The binder covers a patch of acylphosphatase from Niastella yeongjuensis made up of loops, one face of a helix and the edges of nearby strands. It is an antibody Fv with a heavy chain (HC) and a light chain (LC), each numbered sequentially rather than by an antibody scheme. All structures and binding effects here are computed, not measured.

Target sequence: MEQTISITVIGLVQGVYYRQSTKEKALELGISGIVKNLPNGNVHILATGTAHQLDELVHWCKQGPPHAKVNSVNVEPMEKQVFMSFVIQRS

Starting design: VH: QVQLQQSRAELARPGASVKMSCKASGYTFTDFYMQWVKQRPGQALEWIGYIYPGDGDTKNNQKFKDKATLTADKSSSTAYMQLSSLTSDDSAVYYCARRHDDIIYWGQGTTLTVSS VL: DIVLTQSPAILSVTPGDSVSLSCRASQSVDDEFHWYQQRSHESPRLLITYATILQSGIPSRFSGNGSGTDFTLNINSVETEDFGMYFCQQDRRGLWTFGGGTKLEIK

Here is the predicted structure of the unmutated complex.
Amino acid sequence: MEQTISITVIGLVQGVYYRQSTKEKALELGISGIVKNLPNGNVHILATGTAHQLDELVHWCKQGPPHAKVNSVNVEPMEKQVFMSFVIQRS
Amino acid sequence: QVQLQQSRAELARPGASVKMSCKASGYTFTDFYMQWVKQRPGQALEWIGYIYPGDGDTKNNQKFKDKATLTADKSSSTAYMQLSSLTSDDSAVYYCARRHDDIIYWGQGTTLTVSS
Amino acid sequence: DIVLTQSPAILSVTPGDSVSLSCRASQSVDDEFHWYQQRSHESPRLLITYATILQSGIPSRFSGNGSGTDFTLNINSVETEDFGMYFCQQDRRGLWTFGGGTKLEIK
């Protein structure tokens, strides 16, 4: 059973390849969705997958790529959304 | 306003070393990668490497691992590249650059001429 | 190690022609792929980022397409100011590769 979550990543997370690394991790896990930079400096993710896949992604988000400094990861359940793949939203 | 101001043109002899600078302003210097690029006259751009000034982490193109040493001074927001054992092949314009999302900022370039 | 191969090396055209410049990656770079223009004695100028996104201030006659390994820069109706060098670039988490360049010159 797949579900959709919203993940907000707060910290020094832009300019450190967070989105590119998130996409790589999501594809490794079999997760579909989107990731984007927010104007306030945070990173936002919508992710669809199994509970196990999503738990692994959230765990990874707490660390991020090597130069990220993650202060918090906020997760909210969402109405299920279907995504074709995992993509970086570029605007 | 982001700016990358590079040091003045250099003239050097074969076998010498030079150290050129890239002074950053308009952003938090320690939060972004600083890239270095070489371009010989009439030739392609070559990636030299990067430094992450926040912790001094560097990665070099294997071609440049014994040629270029990348450092940064957080207090002056300045990145440095030292080129050693100079030859005529090192005569080029050298750029620093910083990318964030869909925007990239390039320095104006530093021309190095190596001649006897 | 990712290699970018640009073709042709030189493209001779008359103003008003439409042209396509090619860049091929030795392995997939997804959409982490960018096009630059460089005029004599200037720093490179970003034209297209993420394969298809036109930079602010760049004329709409420029466009990019492709993903993965095969990428194209299109110039619809070349103008005299467009002559110069064009480079492709990939960015895998800060590890950059540039293509060898295509010189766009007047016929």
């Amino acid at each position: 059973m797949e579900q959709t979550i919203s993940i907000t990543v707060i910290g020094l997370v832009q300019g450190v390849y967070y989105r590119q690394s998130t996409k790589e991790k999501a594809l490794e896990l079999g997760i579909s969705g989107i990731v984007k930079n927010l104007p306030n400096g945070n990173v936002h993710i919508l992710a669809t997958g199994t509970a196990h896949q999503l738990d692994e992604l959230v765990h990874w988000c707490k660390q991020g790529p090597p130069h990220a400094k993650v202060n918090s990861v906020n997760v909210e359940p969402m109405e299920k959304q279907v995504f074709m793949s995992f993509v970086i939203q570029r605007s | 306003q982001v700016q990358l101001q590079q040091s003045r043109a250099e003239l050097a002899r074969p076998g010498a070393s030079v150290k050129m600078s890239c002074k950053a302003s308009g952003y938090t210097f320690t939060d972004f990668y600083m890239q270095w690029v070489k371009q010989r006259p009439g030739q392609a751009l070559e990636w030299i490497g990067y430094i992450y000034p926040g912790d001094g982490d560097t990665k070099n193109n294997q071609k440049f691992k014994d040629k270029a040493t990348l450092t940064a001074d957080k207090s002056s927001s300045t990145a440095y590249m030292q080129l050693s054992s100079l030859t005529s092949d090192d005569s080029a314009v050298y750029y620093c650059a910083r990318r964030h999302d869909d925007i990239i900022y390039w320095g104006q370039g530093t021309t190095l001429t190596v001649s006897s | 190690d990712i290699v970018l191969t640009q073709s042709p090396a030189i493209l001779s055209v008359t103003p008003g022609d439409s042209v396509s410049l090619s860049c091929r990656a030795s392995q997939s770079v997804d959409d982490e792929f960018h096009w630059y223009q460089q005029r004599s004695h200037e720093s490179p100028r970003l034209l297209i980022t993420y394969a298809t996104i036109l930079q602010s201030g760049i004329p709409s006659r420029f466009s990019g397409n492709g993903s993965g390994t095969d990428f194209t820069l299109n110039i619809n109706s070349v103008e005299t100011e467009d002559f110069g060098m064009y480079f492709c670039q990939q960015d895998r988490r800060g590890l950059w590769t540039f293509g060898g360049g295509t010189k766009l010159e007047i016929k």

Trial 1 combines HC F32L in CDR-H1 with HC D55S in CDR-H2. Phe32 rests against target Gly15, and Asp55 hydrogen-bonds to target His67. The bottom line on this pair is much poorer predicted binding. Both replacements keep those contacts, while LC Arg93 stops packing against target Tyr17 and Gln20. The contacts do not show which mutation is responsible.

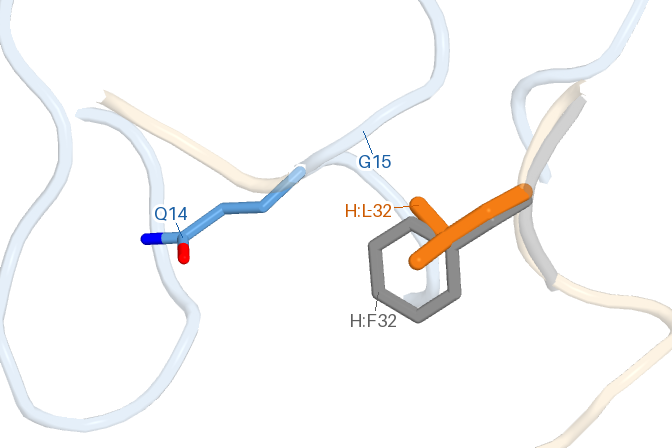
HC F32L is shown near target Gln14 and Gly15, with the old side chain gray, the new one orange and target residues blue. Each close-up shows one of several predicted models, with close polar atoms joined by dashes; only those that persist from model to model count as bonds in the text.

Trial 2 pairs HC F32D with HC R99Q in CDR-H3. Phe32 lies on target Gly15, while Arg99 has no steady contact. In the model, the pair likely favors complex formation. Asp32 only grazes Gly15, but Gln99 hydrogen-bonds to target Tyr17. HC His100 and Asp101 settle against Gly15, with Asp101 bonding to its backbone. This closer fit of CDR-H3 may outweigh the loss of LC backbone hydrogen bonds to target Gln20. Both mutations enter the running best, and neither can be credited alone.

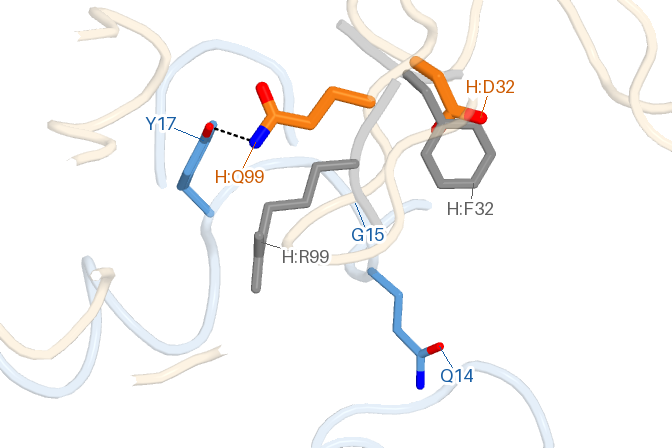
HC F32D and R99Q are shown with target Gln14, Gly15 and Tyr17.

Trial 3 makes HC Y52Q and LC D31W. Tyr52 packs against target His67, and Asp31 forms a salt bridge with target Arg90. These mutations severely compromise predicted affinity for the target. No reliable pose emerges, so new contacts cannot be assigned. Losing either the aromatic packing or the charge pair could be responsible.

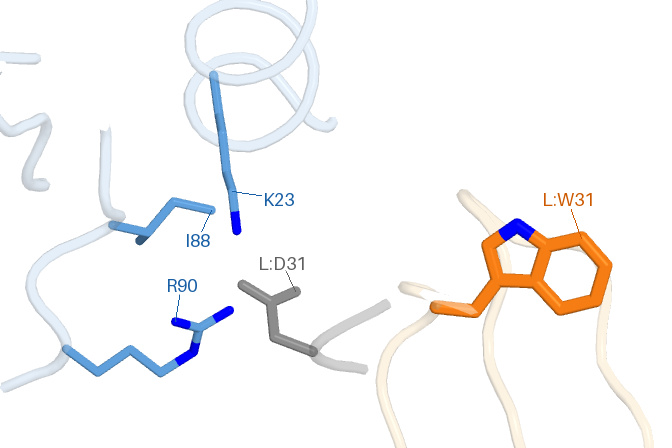
LC D31W, laid onto the earlier design's pose, is shown with target Lys23, Ile88 and Arg90.

Trial 4 introduces HC H100E and LC R93Y. His100 lies against target Gln14 and Gly15. Arg93 packs against target Tyr17 and Ser21, hydrogen-bonds to Ser21 and forms a salt bridge with Glu24. These CDR3 mutations in the binder greatly weaken predicted binding. Tyr93 packs broadly and hydrogen-bonds to Glu24, but Glu100 finds no steady partner and HC Asp101 leaves Gly15. The added LC packing apparently cannot make up for a loosened CDR-H3.

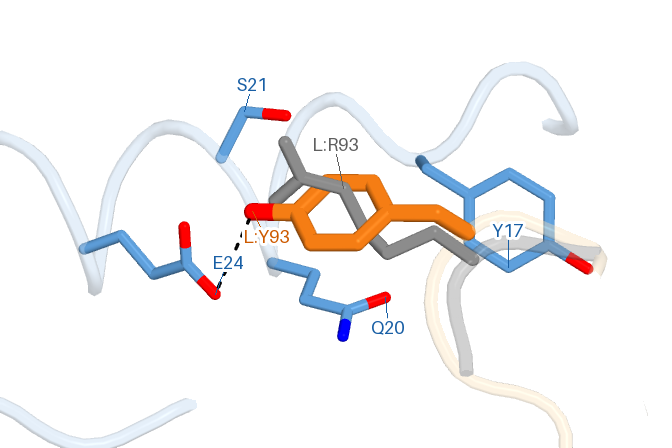
LC R93Y is shown with target Tyr17, Gln20, Ser21 and Glu24.

Trial 5 tests HC D31A with LC R93G. Asp31 rests on target Leu12, and Arg93 engages target Tyr17, Ser21 and Glu24. The model says the pair weakens the interface substantially. Ala31 merely brushes target Gly15 and Val16, and Gly93 hardly reaches Tyr17. Shortening both side chains probably gives up too much packing, along with a salt bridge.

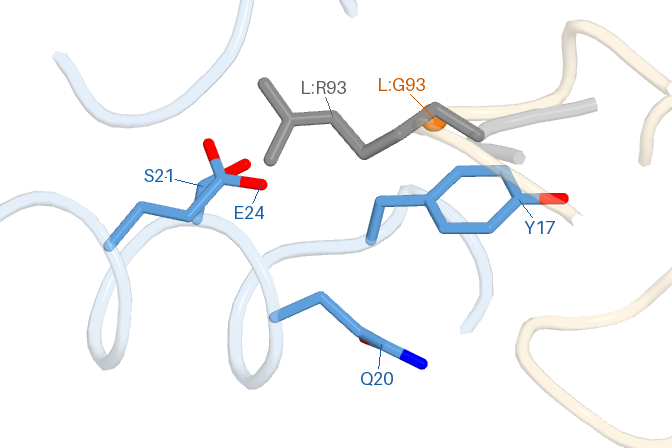
LC R93G is shown with target Tyr17, Gln20, Ser21 and Glu24.

Trial 6 makes the single mutation HC D101N. Asp101 packs against target Gly15, hydrogen-bonds to the backbone of Gly15, Val16 and Tyr17, and forms a salt bridge with Arg19. The net prediction is far poorer binding. Asn101 instead hydrogen-bonds to target Asn37, and HC Gln99 and His100 lose contacts too. Asparagine is nearly the same size as aspartate, so charge is the likely issue: a carboxylate suits a loop offering backbone NH groups beside an arginine.

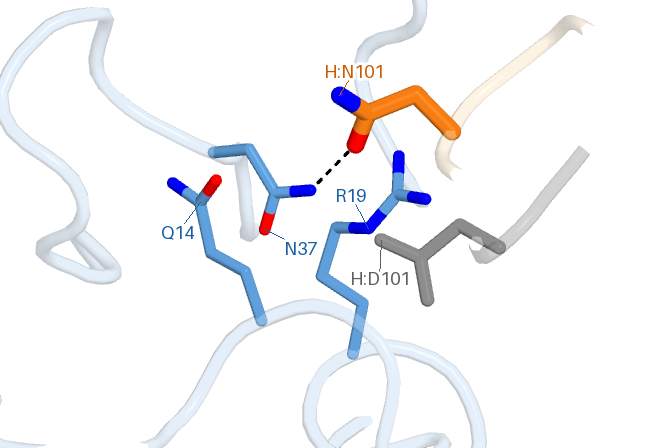
HC D101N is shown with target Gln14, Arg19 and Asn37, the old binder laid onto the new pose.

Trial 7 combines HC Y33R with LC Y50P. Tyr33 packs against target Tyr17 and His67 and hydrogen-bonds to His67, while Tyr50 lies against target Arg90. The pair is predicted to strongly disfavor complex formation. Arg33 keeps Tyr17 but loses His67. Pro50 still touches Arg90, though LC Ile53 no longer does. A new salt bridge from HC Asp102 to Arg90 seems a poor trade for the two aromatic rings.

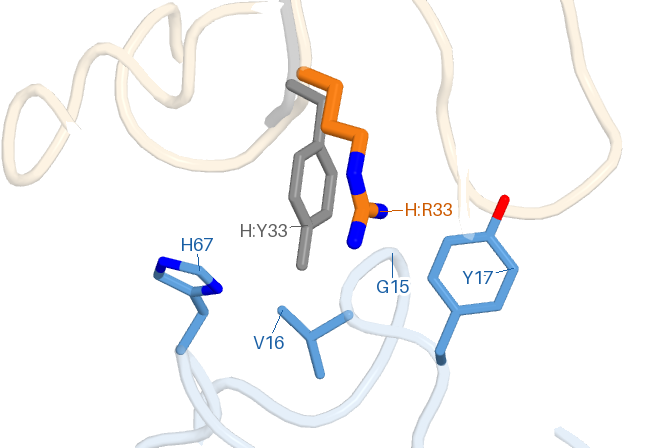
HC Y33R is shown with target Gly15, Val16, Tyr17 and His67.

Trial 8 makes HC Q99V and D102N. Gln99 hydrogen-bonds to target Tyr17, and Asp102 is only lightly in touch with target Arg19. The mutations sharply reduce computed affinity. Val99 has no steady contact, Asn102 bonds to the backbone of target Arg90, and HC His100 and Asp101 withdraw from target Gly15. Either mutation may have displaced CDR-H3.

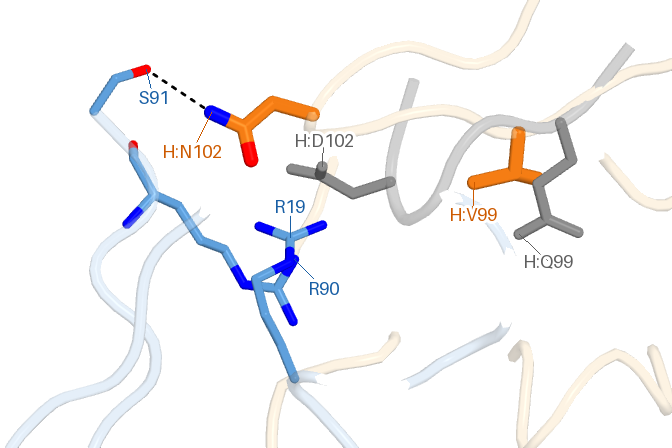
HC Q99V and D102N are shown with target Arg19, Arg90 and Ser91, the old binder laid onto the new pose.

Trial 9 pairs HC Y52E with LC E32S. Tyr52 rests on target His67, while Glu32 packs against and hydrogen-bonds to target Gln20. These CDR-H2 and CDR-L1 mutations markedly weaken modelled binding. The binder again has no dependable pose. Removal of the Tyr52 ring is shared with trial 3, but the shorter serine could also matter.

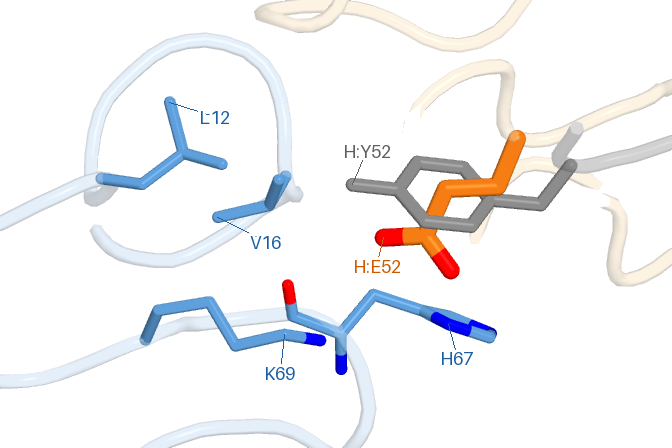
HC Y52E is shown with target Leu12, Val16, His67 and Lys69.

Trial 10 introduces LC G94W in CDR-L3, where the glycine backbone hydrogen-bonds to target Tyr17. The model says G94W strengthens the interface. Trp94 packs against Tyr17, which also gains packing from LC Glu32 and hydrogen bonds from Glu32 and the LC Arg93 backbone. HC Tyr33 and Gln99 release Tyr17, and HC Asp101 loses its bond to target Val16. The large indole probably helps by giving the tyrosine a surface that glycine cannot offer. G94W joins the running best.

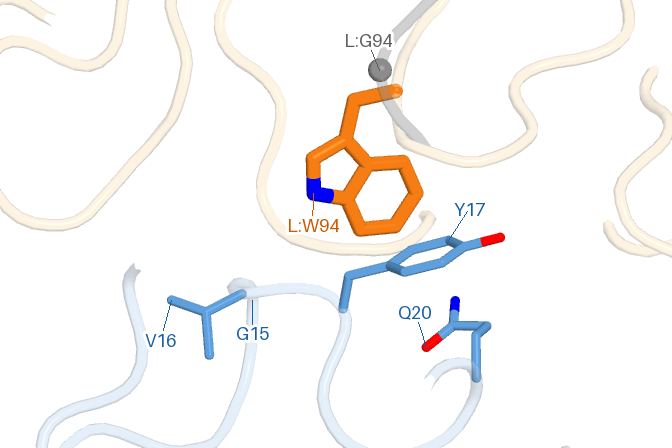
LC G94W is shown with target Gly15, Val16, Tyr17 and Gln20.

Trial 11 makes HC Y52G and D57A. Both original residues pack against target His67, and Asp57 also hydrogen-bonds to it. The bottom line is much poorer predicted binding. No credible pose is found. Every variant lacking Tyr52 behaves this way, which suggests that its ring matters, although each carries a second mutation.

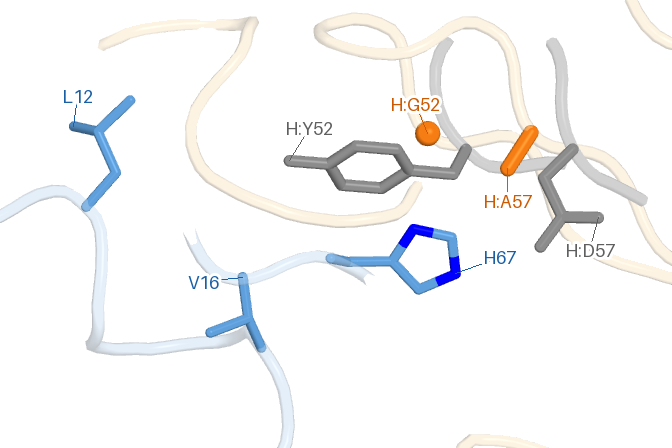
HC Y52G and D57A are shown with target Leu12, Val16 and His67.

Trial 12 tests LC R92Y. In the running best, Arg92 forms a salt bridge with target Glu24. R92Y likely disfavors complex formation, by a wide computed margin. Tyr92 hydrogen-bonds to Glu24, and LC Trp94 gains packing against target Val16. A neutral hydroxyl appears to be an inadequate substitute for a positive charge beside this helix glutamate.

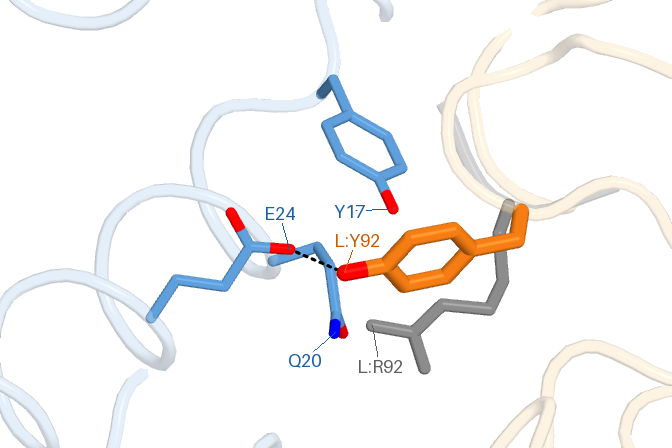
LC R92Y is shown with target Tyr17, Gln20 and Glu24.

Trial 13 makes HC D101T. Asp101 now packs against target Gly15, hydrogen-bonds to its backbone and to Asn37, and pairs with Arg19. The mutation heavily compromises predicted affinity. Thr101 only skims these residues, and HC His100 leaves target Gln14. HC Asp102 forms salt bridges with target Arg19 and Arg90, but does not restore the hold on the loop. As with asparagine, the result suggests that the carboxylate is needed at position 101 itself.

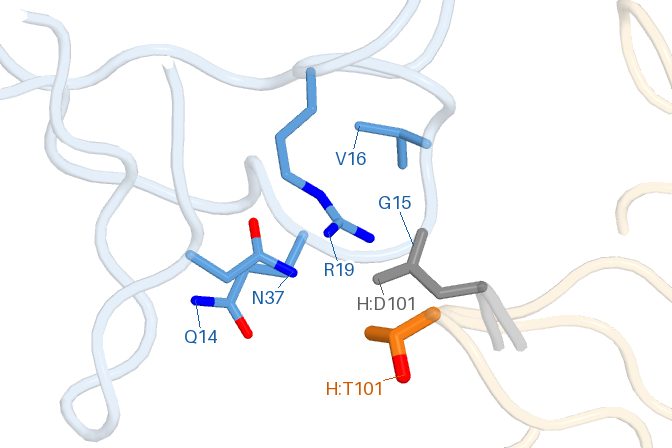
HC D101T is shown with target Gln14, Gly15, Val16, Arg19 and Asn37.

Trial 14 introduces LC R93P. Arg93 packs against target Tyr17, bonds to it through the backbone and forms a salt bridge with Glu24. This CDR-L3 mutation weakens predicted binding. Pro93 packs against Tyr17 and Gln20 but makes neither polar contact. HC Tyr33 and Tyr52 gain packing, while LC Glu32 loses Tyr17 and HC Asp55 loses its bond to target His67. Like tyrosine and glycine here, proline cannot pair a charge with Glu24, which may explain part of the loss.

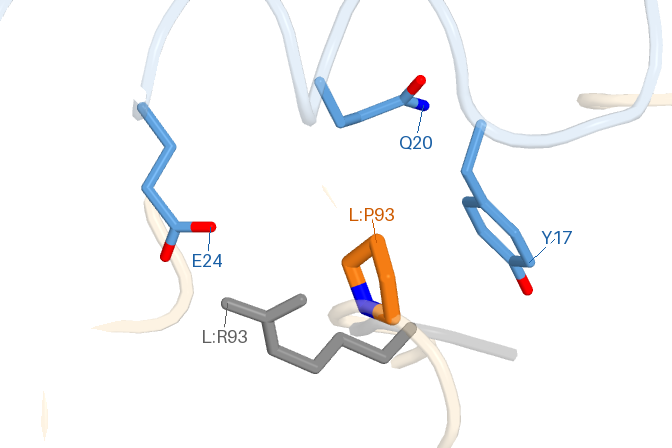
LC R93P is shown with target Tyr17, Gln20 and Glu24.

Trial 15 makes LC R92N, replacing an arginine that pairs with target Glu24. The model says R92N weakens the interface, though less than R92Y does. Asn92 hydrogen-bonds to target Tyr17 and leaves Glu24. Both neutral replacements give up the salt bridge, which points to charge as the useful feature.

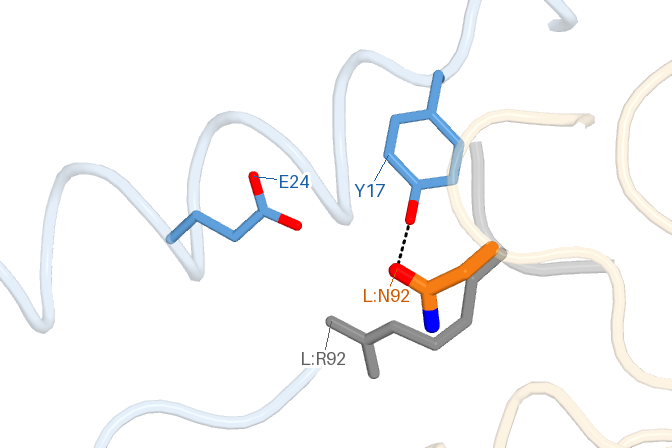
LC R92N is shown with target Tyr17 and Glu24.

The best design overall is the one from trial 10, carrying HC F32D, HC R99Q and LC G94W. It is predicted to bind far better than the starting design, and its interface is modelled with confidence.

Final design: VH: QVQLQQSRAELARPGASVKMSCKASGYTFTDDYMQWVKQRPGQALEWIGYIYPGDGDTKNNQKFKDKATLTADKSSSTAYMQLSSLTSDDSAVYYCARQHDDIIYWGQGTTLTVSS VL: DIVLTQSPAILSVTPGDSVSLSCRASQSVDDEFHWYQQRSHESPRLLITYATILQSGIPSRFSGNGSGTDFTLNINSVETEDFGMYFCQQDRRWLWTFGGGTKLEIK

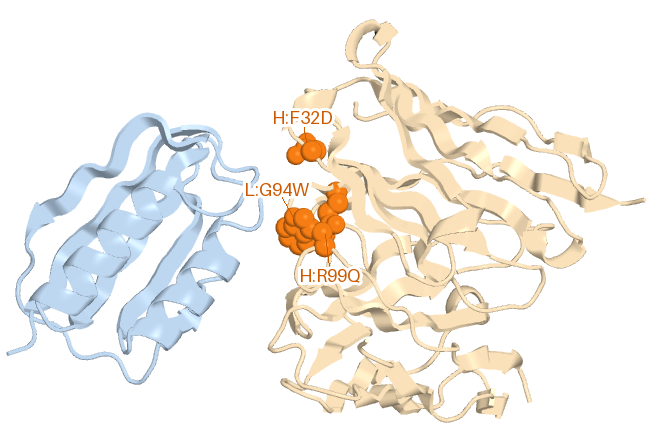
The whole final complex is shown with the target pale blue, the binder pale orange and side chains that differ from the start as orange spheres.

For this target, the predictions favor an aspartate at HC 101, against the Gly15 loop and Arg19. They favor tryptophan over glycine at LC 94 to pack against target Tyr17, and arginines at LC 92 and 93 to face target Glu24. Single mutations support each of these choices.

Evidence from paired mutations is less certain. It favors HC Asp32 together with Gln99, HC His100 on the target's Gln14 and Gly15, and HC Tyr33 and Tyr52 around target His67, with HC Asp55 and Asp57 as polar partners. The final model also places LC Glu32 at target Tyr17, LC Asp30 at Lys23, and LC Asp31 and Tyr50 at Arg90.

The predictions argue against neutralizing HC Asp101 or the CDR-L3 arginines, stripping the aromatic rings around His67, and pulling CDR-H3 away from Gly15, even when new contacts appear elsewhere.